# Mutational analysis of an antibody Fv against GlpE

The target was the thiosulfate sulfurtransferase GlpE from a Gammaproteobacteria bacterium. Its site spanned helices and loops, mixing hydrophobic, polar and acidic side chains.

Target sequence: MNFTRISVEEAAELIRENPGTVQIADIRDDESFETRHIDSAVHLHNSNLPEFLEQGNLEEPLLVYCYHGNMSQSAAAFFAEQGFKQAFSIDGGFEAWELLKQQA

Starting Fv: VH: QLQLQESGPGLVKPSETLTLTCTVSGGSGIIIGYYYVWIRQPPGKGLEWIGHIDYFGYTNYNPSLKSRVTVSVDTSKNQFSLKLNSVAATDTALYYCARIVDSPSVTALEIWGQGTLVTVSS VL: QSALTQPASVSGSPGQSITISCTGTSSEIGDSNYISWYQQHPGKAPELMIYKVSKRPSGVSDRFSGSKSGNTASLTISGLQAEDEADYYCSSGDDDDPGVFGGGTKLTVL

Modelled complex:
């Protein structure tokens, strides 16, 4: 298994330290994404997965998240197998991300 | 609209392999961000989780069944399947497929198929 | 593997309130926010009545409510009606294992 689990604090730091280069995939449902999501996240779904794989930068970090942090581990593992060298799953998902942002 | 439909044999002989398929129709079929689940219910008894699978093929199984169970997914056909090896009379049950949403609104078995009865008998 | 503990049956008269309990471990119930309740009428698939301890899906009557205290979750049905006569199952999941059900409770409306 070639993916890495990352905390929301570590994910936020990674984004800050790599402005414009960190790729972010949100695998939640349409309504959840449309309501709120991590800035610059791509809503990943069936119809855009082939395009995402084709256009993704395999050398740059990819953060994958769902709402609770469990389903995104499967997705991150899949992306690592597709050649993404730094595939991450965010522990606690968007739920934890929102709690972090509220504390800030 | 979104519907789950179980299909497969209603009768299976002891020691053989039970294979069931769930077809997901309506909506967008099998989609990223959901779990697809097999559940069974022996006649007159309670519900038992069997296992689940996601779009990428990640599985998790009931530990009591894990040695005999395989769940698979074919996203191009919008189907996921259950294979239960070495069946016995105690595997006679209604088998349901269902879907879980992992969202702020619902983390529960939101949508169920109608169920299919499988009898294990000689 | 282990089932959550529910009473085998409960009964009530029309208009009364009844409560069905669901007891497990701290990891199953006490520390979990992913507790759900299902209603099953004879010959039908289960239907989701309560999720995330206390939330109702759209279309479910506000006569149904959920709560938990310690390691016990509860489903309360107020204003009991004949159509509430069914089997009721609690379910608990966690981050790693989404599926354990209670043994089920038969509700009889007298």
């Amino acid at each position: 298994m070639n993916f890495t689990r990352i905390s929301v604090e570590e994910a936020a730091e990674l984004i800050r330290e790599n402005p414009g280069t960190v790729q972010i995939a949100d695998i939640r449902d349409d309504e959840s994404f449309e309501t709120r999501h991590i800035d610059s996240a791509v809503h990943l779904h069936n119809s855009n997965l082939p395009e995402f794989l084709e256009q993704g930068n395999l050398e740059e970090p990819l953060l994958v998240y769902c709402y609770h942090g469990n389903m995104s581990q499967s997705a991150a593992a899949f992306f690592a197998e597709q050649g993404f060298k730094q595939a991450f799953s965010i522990d606690g998902g968007f739920e934890a991300w929102e709690l972090l942002k509220q504390q800030a | 609209q979104l519907q789950l439909q179980e299909s497969g044999p209603g009768l299976v002989k002891p020691s053989e392999t039970l294979t069931l398929t769930c077809t997901v129709s309506g909506g967008s079929g099998i989609i990223i961000g959901y779990y697809y689940v097999w559940i069974r219910q022996p006649p007159g008894k309670g519900l038992e989780w069997i296992g689940h699978i996601d779009y990428f093929g990640y599985t998790n199984y009931n530990p009591s069944l894990k040695s005999r169970v395989t769940v698979s997914v074919d996203t191009s056909k919008n189907q996921f399947s259950l294979k239960l090896n070495s069946v016995a009379a105690t595997d006679t049950a209604l088998y349901y497929c269902a879907r879980i949403v992992d969202s702020p609104s619902v983390t529960a078995l939101e949508i169920w198929g109608q169920g299919t009865l499988v009898t294990v008998s000689s | 593997q282990s089932a959550l503990t529910q009473p085998a049956s409960v009964s009530g008269s029309p208009g009364q309130s009844i409560t069905i309990s669901c007891t497990g471990t701290s990891s199953e119930i006490g520390d979990s926010n992913y507790i759900s309740w299902y209603q099953q009428h004879p010959g039908k698939a289960p239907e989701l009545m309560i999720y995330k301890v206390s939330k109702r899906p759209s279309g479910v009557s506000d006569r149904f409510s959920g709560s938990k205290s310690g390691n016990t979750a509860s489903l309360t049905i107020s204003g009991l009606q004949a159509e509430d006569e069914a089997d009721y199952y609690c379910s608990s999941g966690d981050d790693d294992d989404p599926g354990v059900f209670g043994g089920g409770t038969k509700l009889t409306v007298l």

All structures were modelled, and every binding outcome was predicted from them rather than measured. Binder residues carry the prefix H: (heavy chain) or L: (light chain), and target residues have none. Numbering is sequential along each chain.

Initially, CDR-H1 lay against I27, H45, N46 and M71, and CDR-H2 against N46, S74, A75 and F78. CDR-H3 and the light chain met the loop bearing Y67, H68 and N70. Each mutant was compared with its parent, the best design at that point.

## 1. H:F56A

H:F56 rested on A75 and F78. Should H:F56A be adopted, the prediction was that the target would be held far more weakly. No reliable pose emerged, but a methyl group probably could not cover this hydrophobic patch as the ring had. The parent was kept.

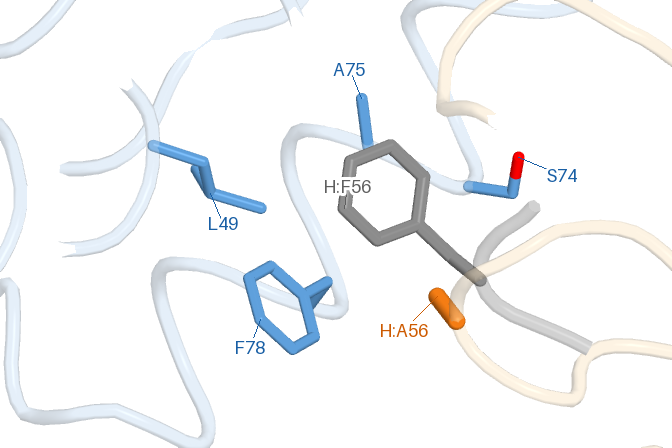
H:F56A near L49, S74, A75 and F78, with the old side chain gray, the new one orange and target residues blue. Only one of the repeated predictions is pictured each time, with dashes for its possible hydrogen bonds; the description keeps to bonds found in a majority of the models.

## 2. H:I32Y + H:D102N

H:I32 touched I27 and H45 and made a backbone hydrogen bond to N46; H:D102 hydrogen-bonded to H68 and touched M71. With both mutations on the binder, predicted binding was sharply down, and they were discarded. The complex could not be modelled confidently. Tyrosine may have been too bulky, although neither change was isolated.

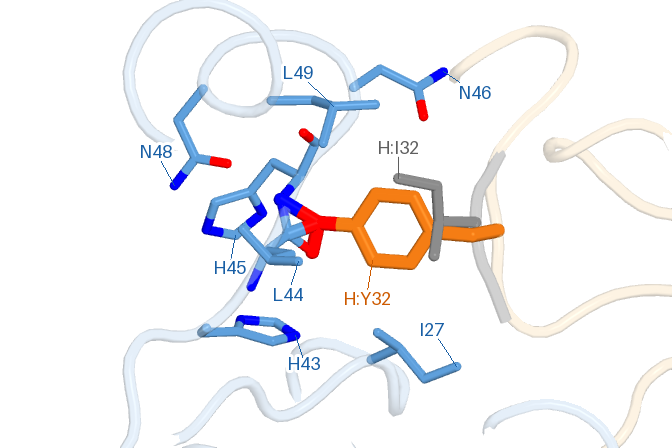
H:I32Y among target residues including I27, L44, H45 and N46.

## 3. H:I31N + H:Y55T

Both original residues leaned on N46. Per the calculation, the pair appeared neutral, so the parent stayed. H:N31 touched H45 and hydrogen-bonded to the N46 backbone, while H:T55 only grazed N46 and H:I32 lost its bond to it. These changes plausibly cancelled.

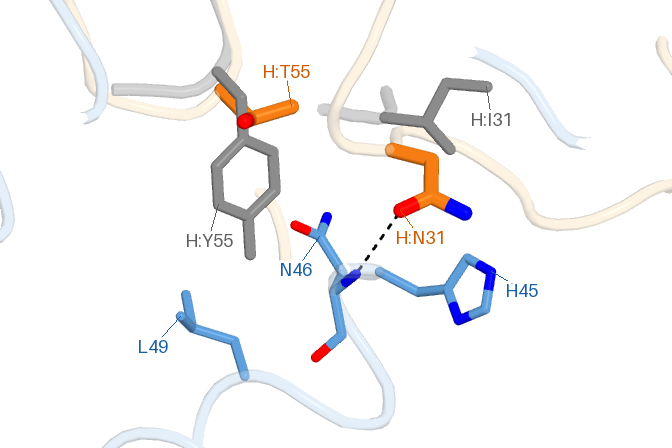
H:I31N + H:Y55T beside H45, N46 and L49.

## 4. H:D54S + H:P104R

H:D54 hydrogen-bonded to S74, and H:P104 lay against Y67. According to the prediction, this mutant bound better than the parent, which it replaced. H:S54 now touched M71, H:R104 kept the Y67 contact, and H:Y58 settled against N70 and M71. A small, uncharged serine may have let CDR-H2 fit more closely, while arginine may have suited the site's acidic residues.

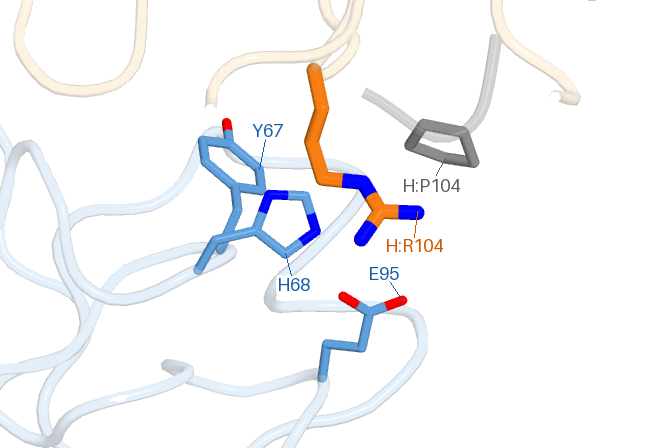
H:P104R near target Y67, H68 and E95, with the old binder laid onto the new pose.

## 5. H:G33L + H:R104Y + L:D31G

H:G33 grazed I27, R28 and M71, H:R104 touched Y67, and L:D31 had no stable contact. Against the parent, the mutant lost heavily on predicted affinity and was dropped. H:L33 pressed on R28 and D29, and H:Y104 on Y67 and H68. The pose shifted, taking H:S54 and H:Y58 off M71, perhaps because leucine needed room that glycine had not.

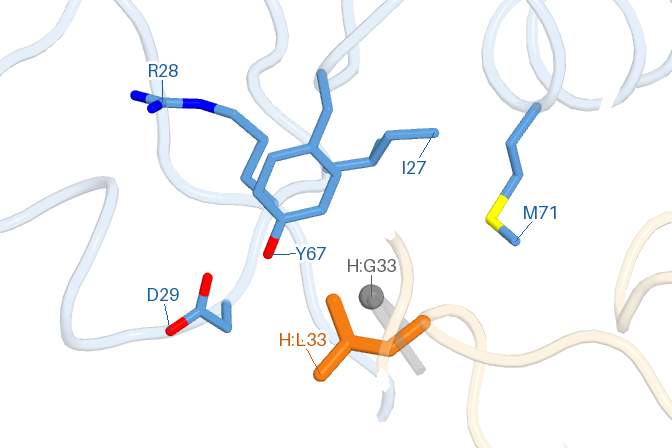
H:G33L with I27, R28, D29, Y67 and M71.

## 6. H:G33Y + H:S54L + H:Y58S

All three original residues bordered M71; H:Y58 also touched N70 and made a backbone hydrogen bond to S74. Compared with the parent, this binder showed a large loss of computed affinity and was rejected. Its placement was uncertain. Crowding around M71 or removal of the H:Y58 ring could have been responsible.

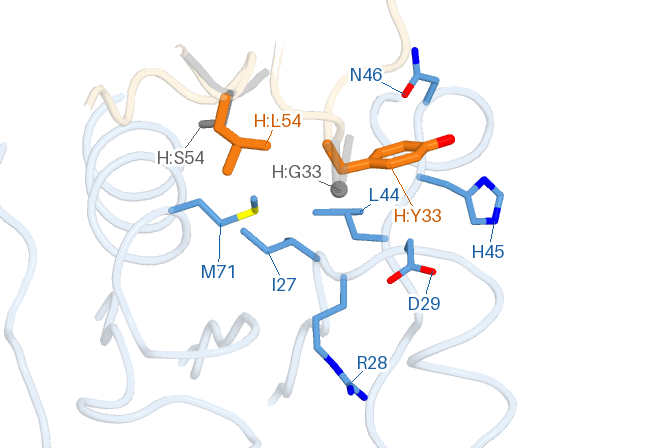
H:G33Y + H:S54L laid onto the parent's pose, near I27, D29, N46 and M71.

## 7. H:I100S

H:I100 had no lasting contact with the target. Were H:I100S adopted, the target was expected to be held more tightly, and this mutant became the parent. Serine made no stable contact either, but H:S103 reached D29, L:K55 formed a salt bridge with E31, and L:D95 gained a backbone hydrogen bond to N70. The benefit was presumably indirect, through the shape of CDR-H3.

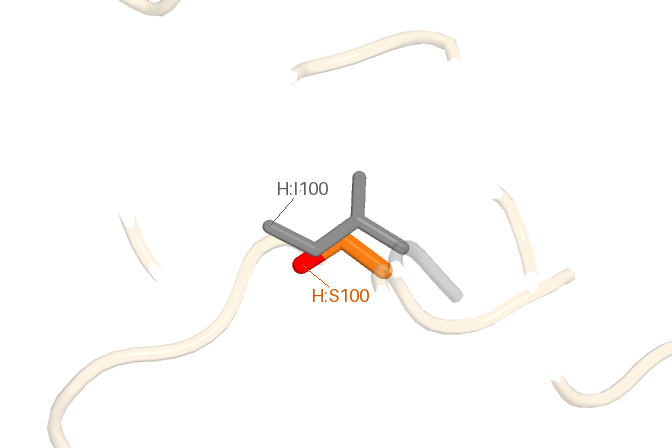
H:I100S, with no target residue close enough to be drawn.

## 8. H:Y34L + L:D94S + L:D95E

H:Y34 touched D29, L:D94 grazed H68, and L:D95 hydrogen-bonded to H68 and, through its backbone, N70. With these mutations on the binder, predicted binding was down, and the parent stood. H:L34 and L:S94 made no stable contacts, while L:E95 kept only the H68 bond. H:I31 also left N46, so several small losses may have accumulated.

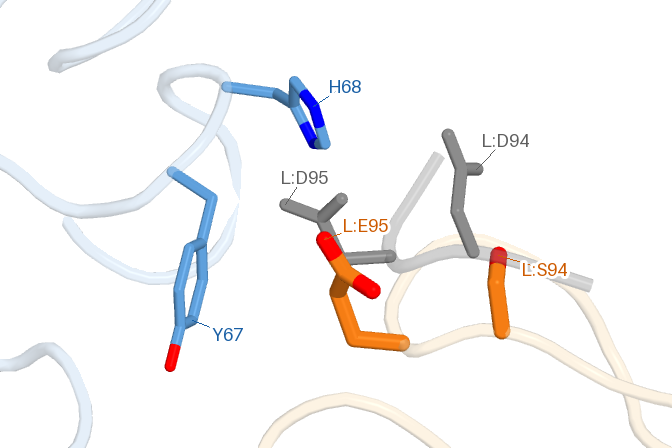
L:D94S + L:D95E beside Y67 and H68.

## 9. L:D95I

L:D95 lay against H68 and hydrogen-bonded to both H68 and N70. Per the calculation, L:D95I appeared to compromise binding, and it was not retained. Isoleucine touched Y67 and H68 but made neither bond. This loss, or its branched nonpolar bulk beside a polar loop, apparently outweighed a new hydrogen bond from H:S103 to Y67 and a salt bridge from H:R104 to D29.

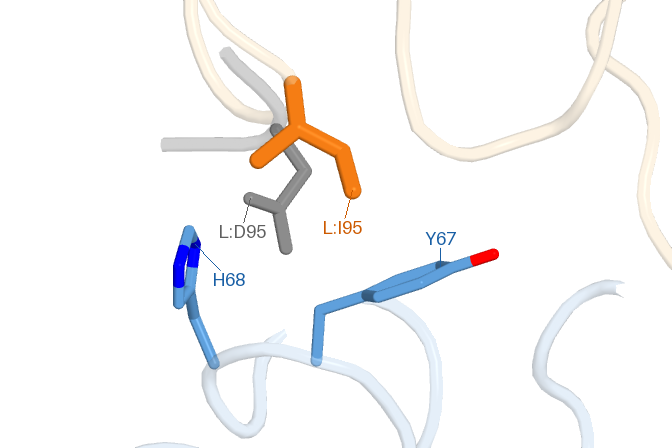
L:D95I beside Y67 and H68.

## 10. H:D102N + L:D94K + L:D96L

H:D102 sat against the like-charged D29, L:D94 grazed H68, and L:D96 touched H68 and hydrogen-bonded to N70. According to the prediction, the mutant bound about as well as the parent, which was kept. L:K94 touched H68, and L:L96 touched H68 and N70. Relief of repulsion and new hydrogen bonds elsewhere may have offset losing the L:D96 bond and the L:K55 salt bridge.

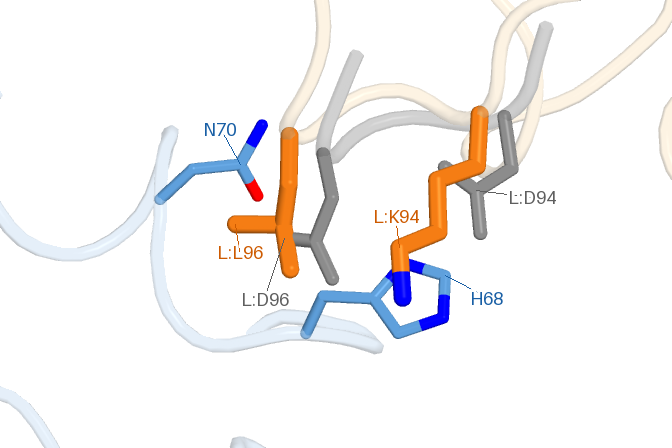
L:D94K + L:D96L with H68 and N70.

## 11. H:I32R + H:F56Y + H:Y58L

H:I32 contacted I27, L44 and H45; H:F56 covered L49, S74, A75 and F78; H:Y58 lay on N70 and M71. Against the parent, the mutant lost by a wide margin on predicted affinity and was set aside. No dependable pose was found. Placing a charge and a hydroxyl on largely nonpolar surfaces was a likely cost.

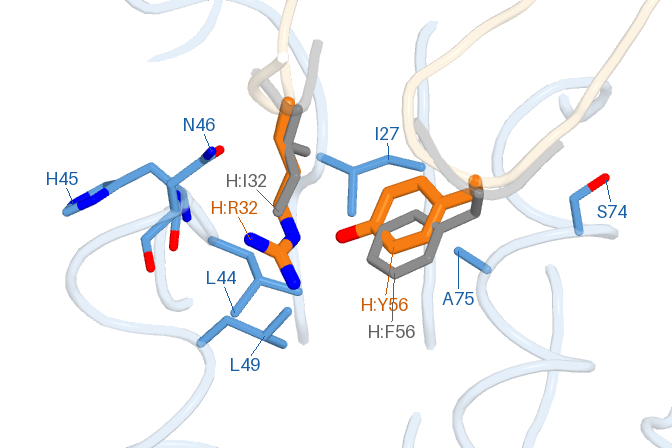
H:I32R + H:F56Y laid onto the parent's pose, near I27, L44, L49 and A75.

## 12. H:V101A

H:V101 made no persistent target contact. Compared with the parent, the binder carrying H:V101A showed essentially no change in modelled affinity and was not taken forward. Alanine also stayed off the target. H:D102 moved away from D29, suggesting that separating these like charges offered little net benefit.

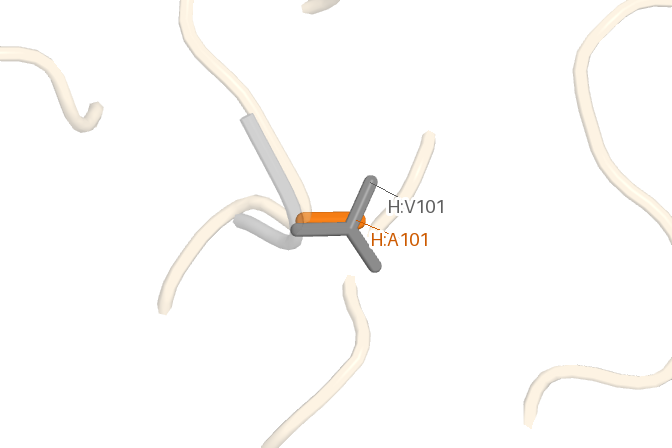
H:V101A, with no target residue within drawing range.

## 13. H:Y35F + H:V106P + L:D95S

H:Y35 touched M71, H:V106 had no stable contact, and L:D95 bonded to H68 and N70. Should all three be adopted, the prediction was a tighter hold on the target, and the mutant became the parent. H:F35 stayed on M71 and L:S95 touched Y67. H:S103 gained a hydrogen bond to Y67 and contact with M71, and H:R104 reached D29. Mutant 9 shared some of these gains yet fared worse, so the smaller serine or either heavy-chain change may have made the difference.

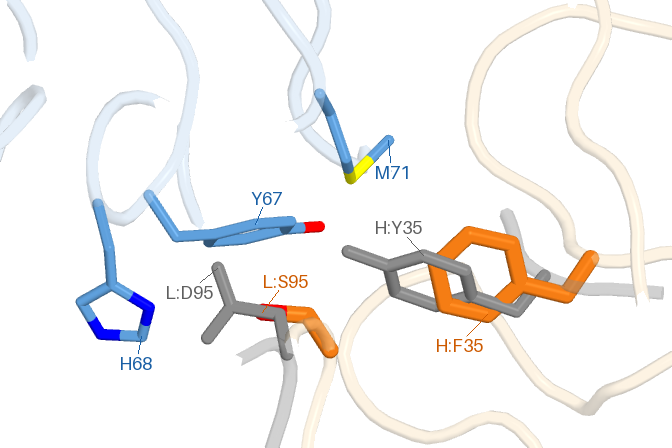
H:Y35F + L:D95S with Y67, H68 and M71.

## 14. H:I30T + H:Y58F

H:I30 made a backbone hydrogen bond to N46, and H:Y58 rested on N70 and M71. With this pair on the binder, computed binding was steeply down, and the parent remained. No trustworthy pose resulted. The parent's contacts did not explain so large a loss, since the backbone and aromatic ring were both preserved.

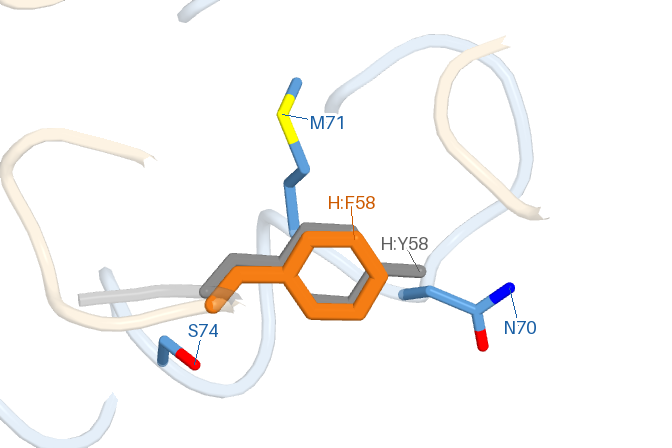
H:Y58F near N70, M71 and S74.

## 15. H:I31S + H:F56L + H:S103W

H:I31 touched N46, H:F56 covered its hydrophobic patch, and H:S103 engaged Y67 and M71. Per the calculation, the combination appeared to compromise binding severely and was rejected. H:S31 still touched N46, but H:L56 reached only A75 and F78. H:W103 met I27 and M71 without bonding to Y67, and H:R104 lost a salt bridge to E31. Any of these losses could have contributed.

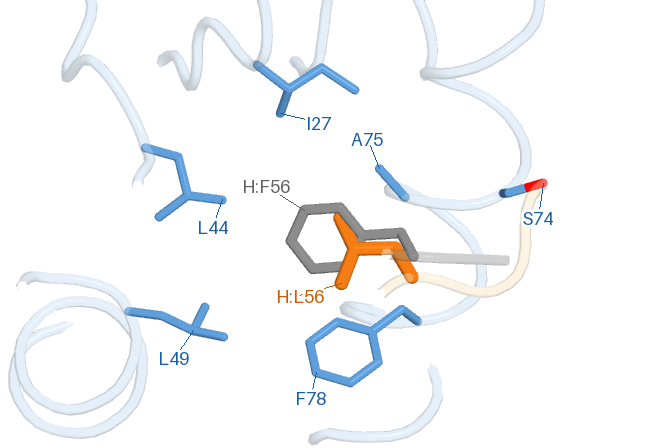
H:F56L among target residues including L49, S74, A75 and F78.

## 16. H:F56L

H:F56, which spanned L49, S74, A75 and F78, was here mutated alone. According to the prediction, the mutant bound far worse than the parent, which was retained. No pose could be assigned with confidence. Hydrophobicity alone was apparently insufficient, and the patch probably needed the breadth of a flat ring.

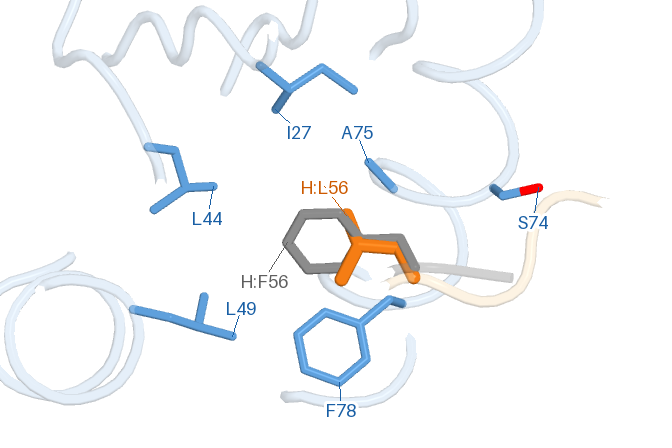
H:F56L with I27, L44, L49, S74, A75 and F78.

## 17. H:I31R + H:S103P

H:I31 lay on N46, while H:S103 hydrogen-bonded to Y67 and touched M71. Against the parent, the mutant lost substantially on predicted affinity and was discarded. H:R31 only brushed N46, and H:P103 contacted D29, which H:D102 and H:R104 no longer leaned on. Proline lacked the hydroxyl for Y67 and may have distorted CDR-H3, though arginine could have shared the blame.

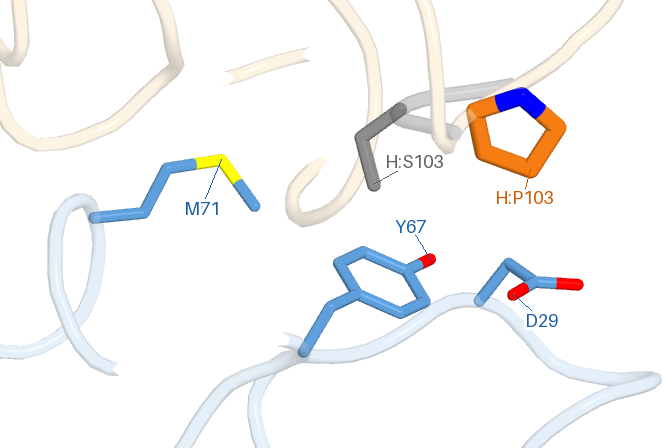
H:S103P near D29, Y67 and M71.

## 18. H:G57A

H:G57 skimmed S74. Compared with the parent, the binder carrying H:G57A showed no clear change in predicted affinity, so glycine was kept. Alanine likewise only skimmed S74, suggesting room for a methyl group but little for it to engage.

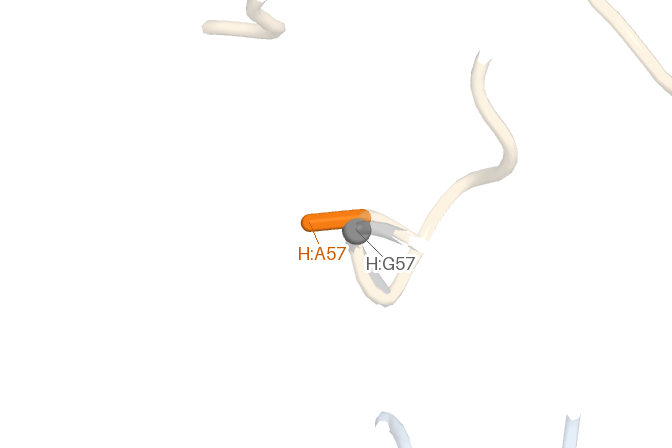
H:G57A, with no target residue near enough to be shown.

## Final design and target preferences

The best design was mutant 13, carrying H:Y35F + H:D54S + H:I100S + H:P104R + H:V106P + L:D95S relative to the start. It was predicted to bind far better than the starting Fv, with a confidently modelled interface.

Final Fv: VH: QLQLQESGPGLVKPSETLTLTCTVSGGSGIIIGYFYVWIRQPPGKGLEWIGHISYFGYTNYNPSLKSRVTVSVDTSKNQFSLKLNSVAATDTALYYCARSVDSRSPTALEIWGQGTLVTVSS VL: QSALTQPASVSGSPGQSITISCTGTSSEIGDSNYISWYQQHPGKAPELMIYKVSKRPSGVSDRFSGSKSGNTASLTISGLQAEDEADYYCSSGDSDDPGVFGGGTKLTVL

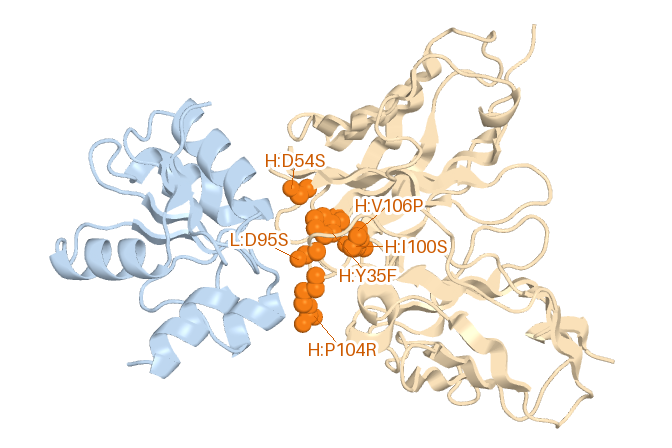
The final complex, with the target pale blue, the binder pale orange and side chains differing from the start as orange spheres.

The predictions favored a hydrophobic heavy-chain surface. The clearest requirement was H:F56 on L49, S74, A75 and F78, where alanine and leucine were each very costly alone. Alongside it, H:I32 covered L44 and H45, the backbones of H:I30 and H:I32 bonded to N46, and the rings of H:F35 and H:Y58 flanked M71.

For the polar part of the site, they favored small hydrogen-bonding residues and a positive charge. H:S103 bonded to Y67 with L:S95 nearby, and H:R104 formed salt bridges with D29 and E31. L:D96 bonded to H68 and N70, although it was replaceable in one combination. Away from the target, H:I100S was the only mutation shown to improve predicted binding by itself.

The predictions argued against isoleucine at L:95. Less certainly, because these came in combinations, they disfavored bulk at H:33, tyrosine or arginine at H:32, tryptophan or proline at H:103, and replacement of H:Y58.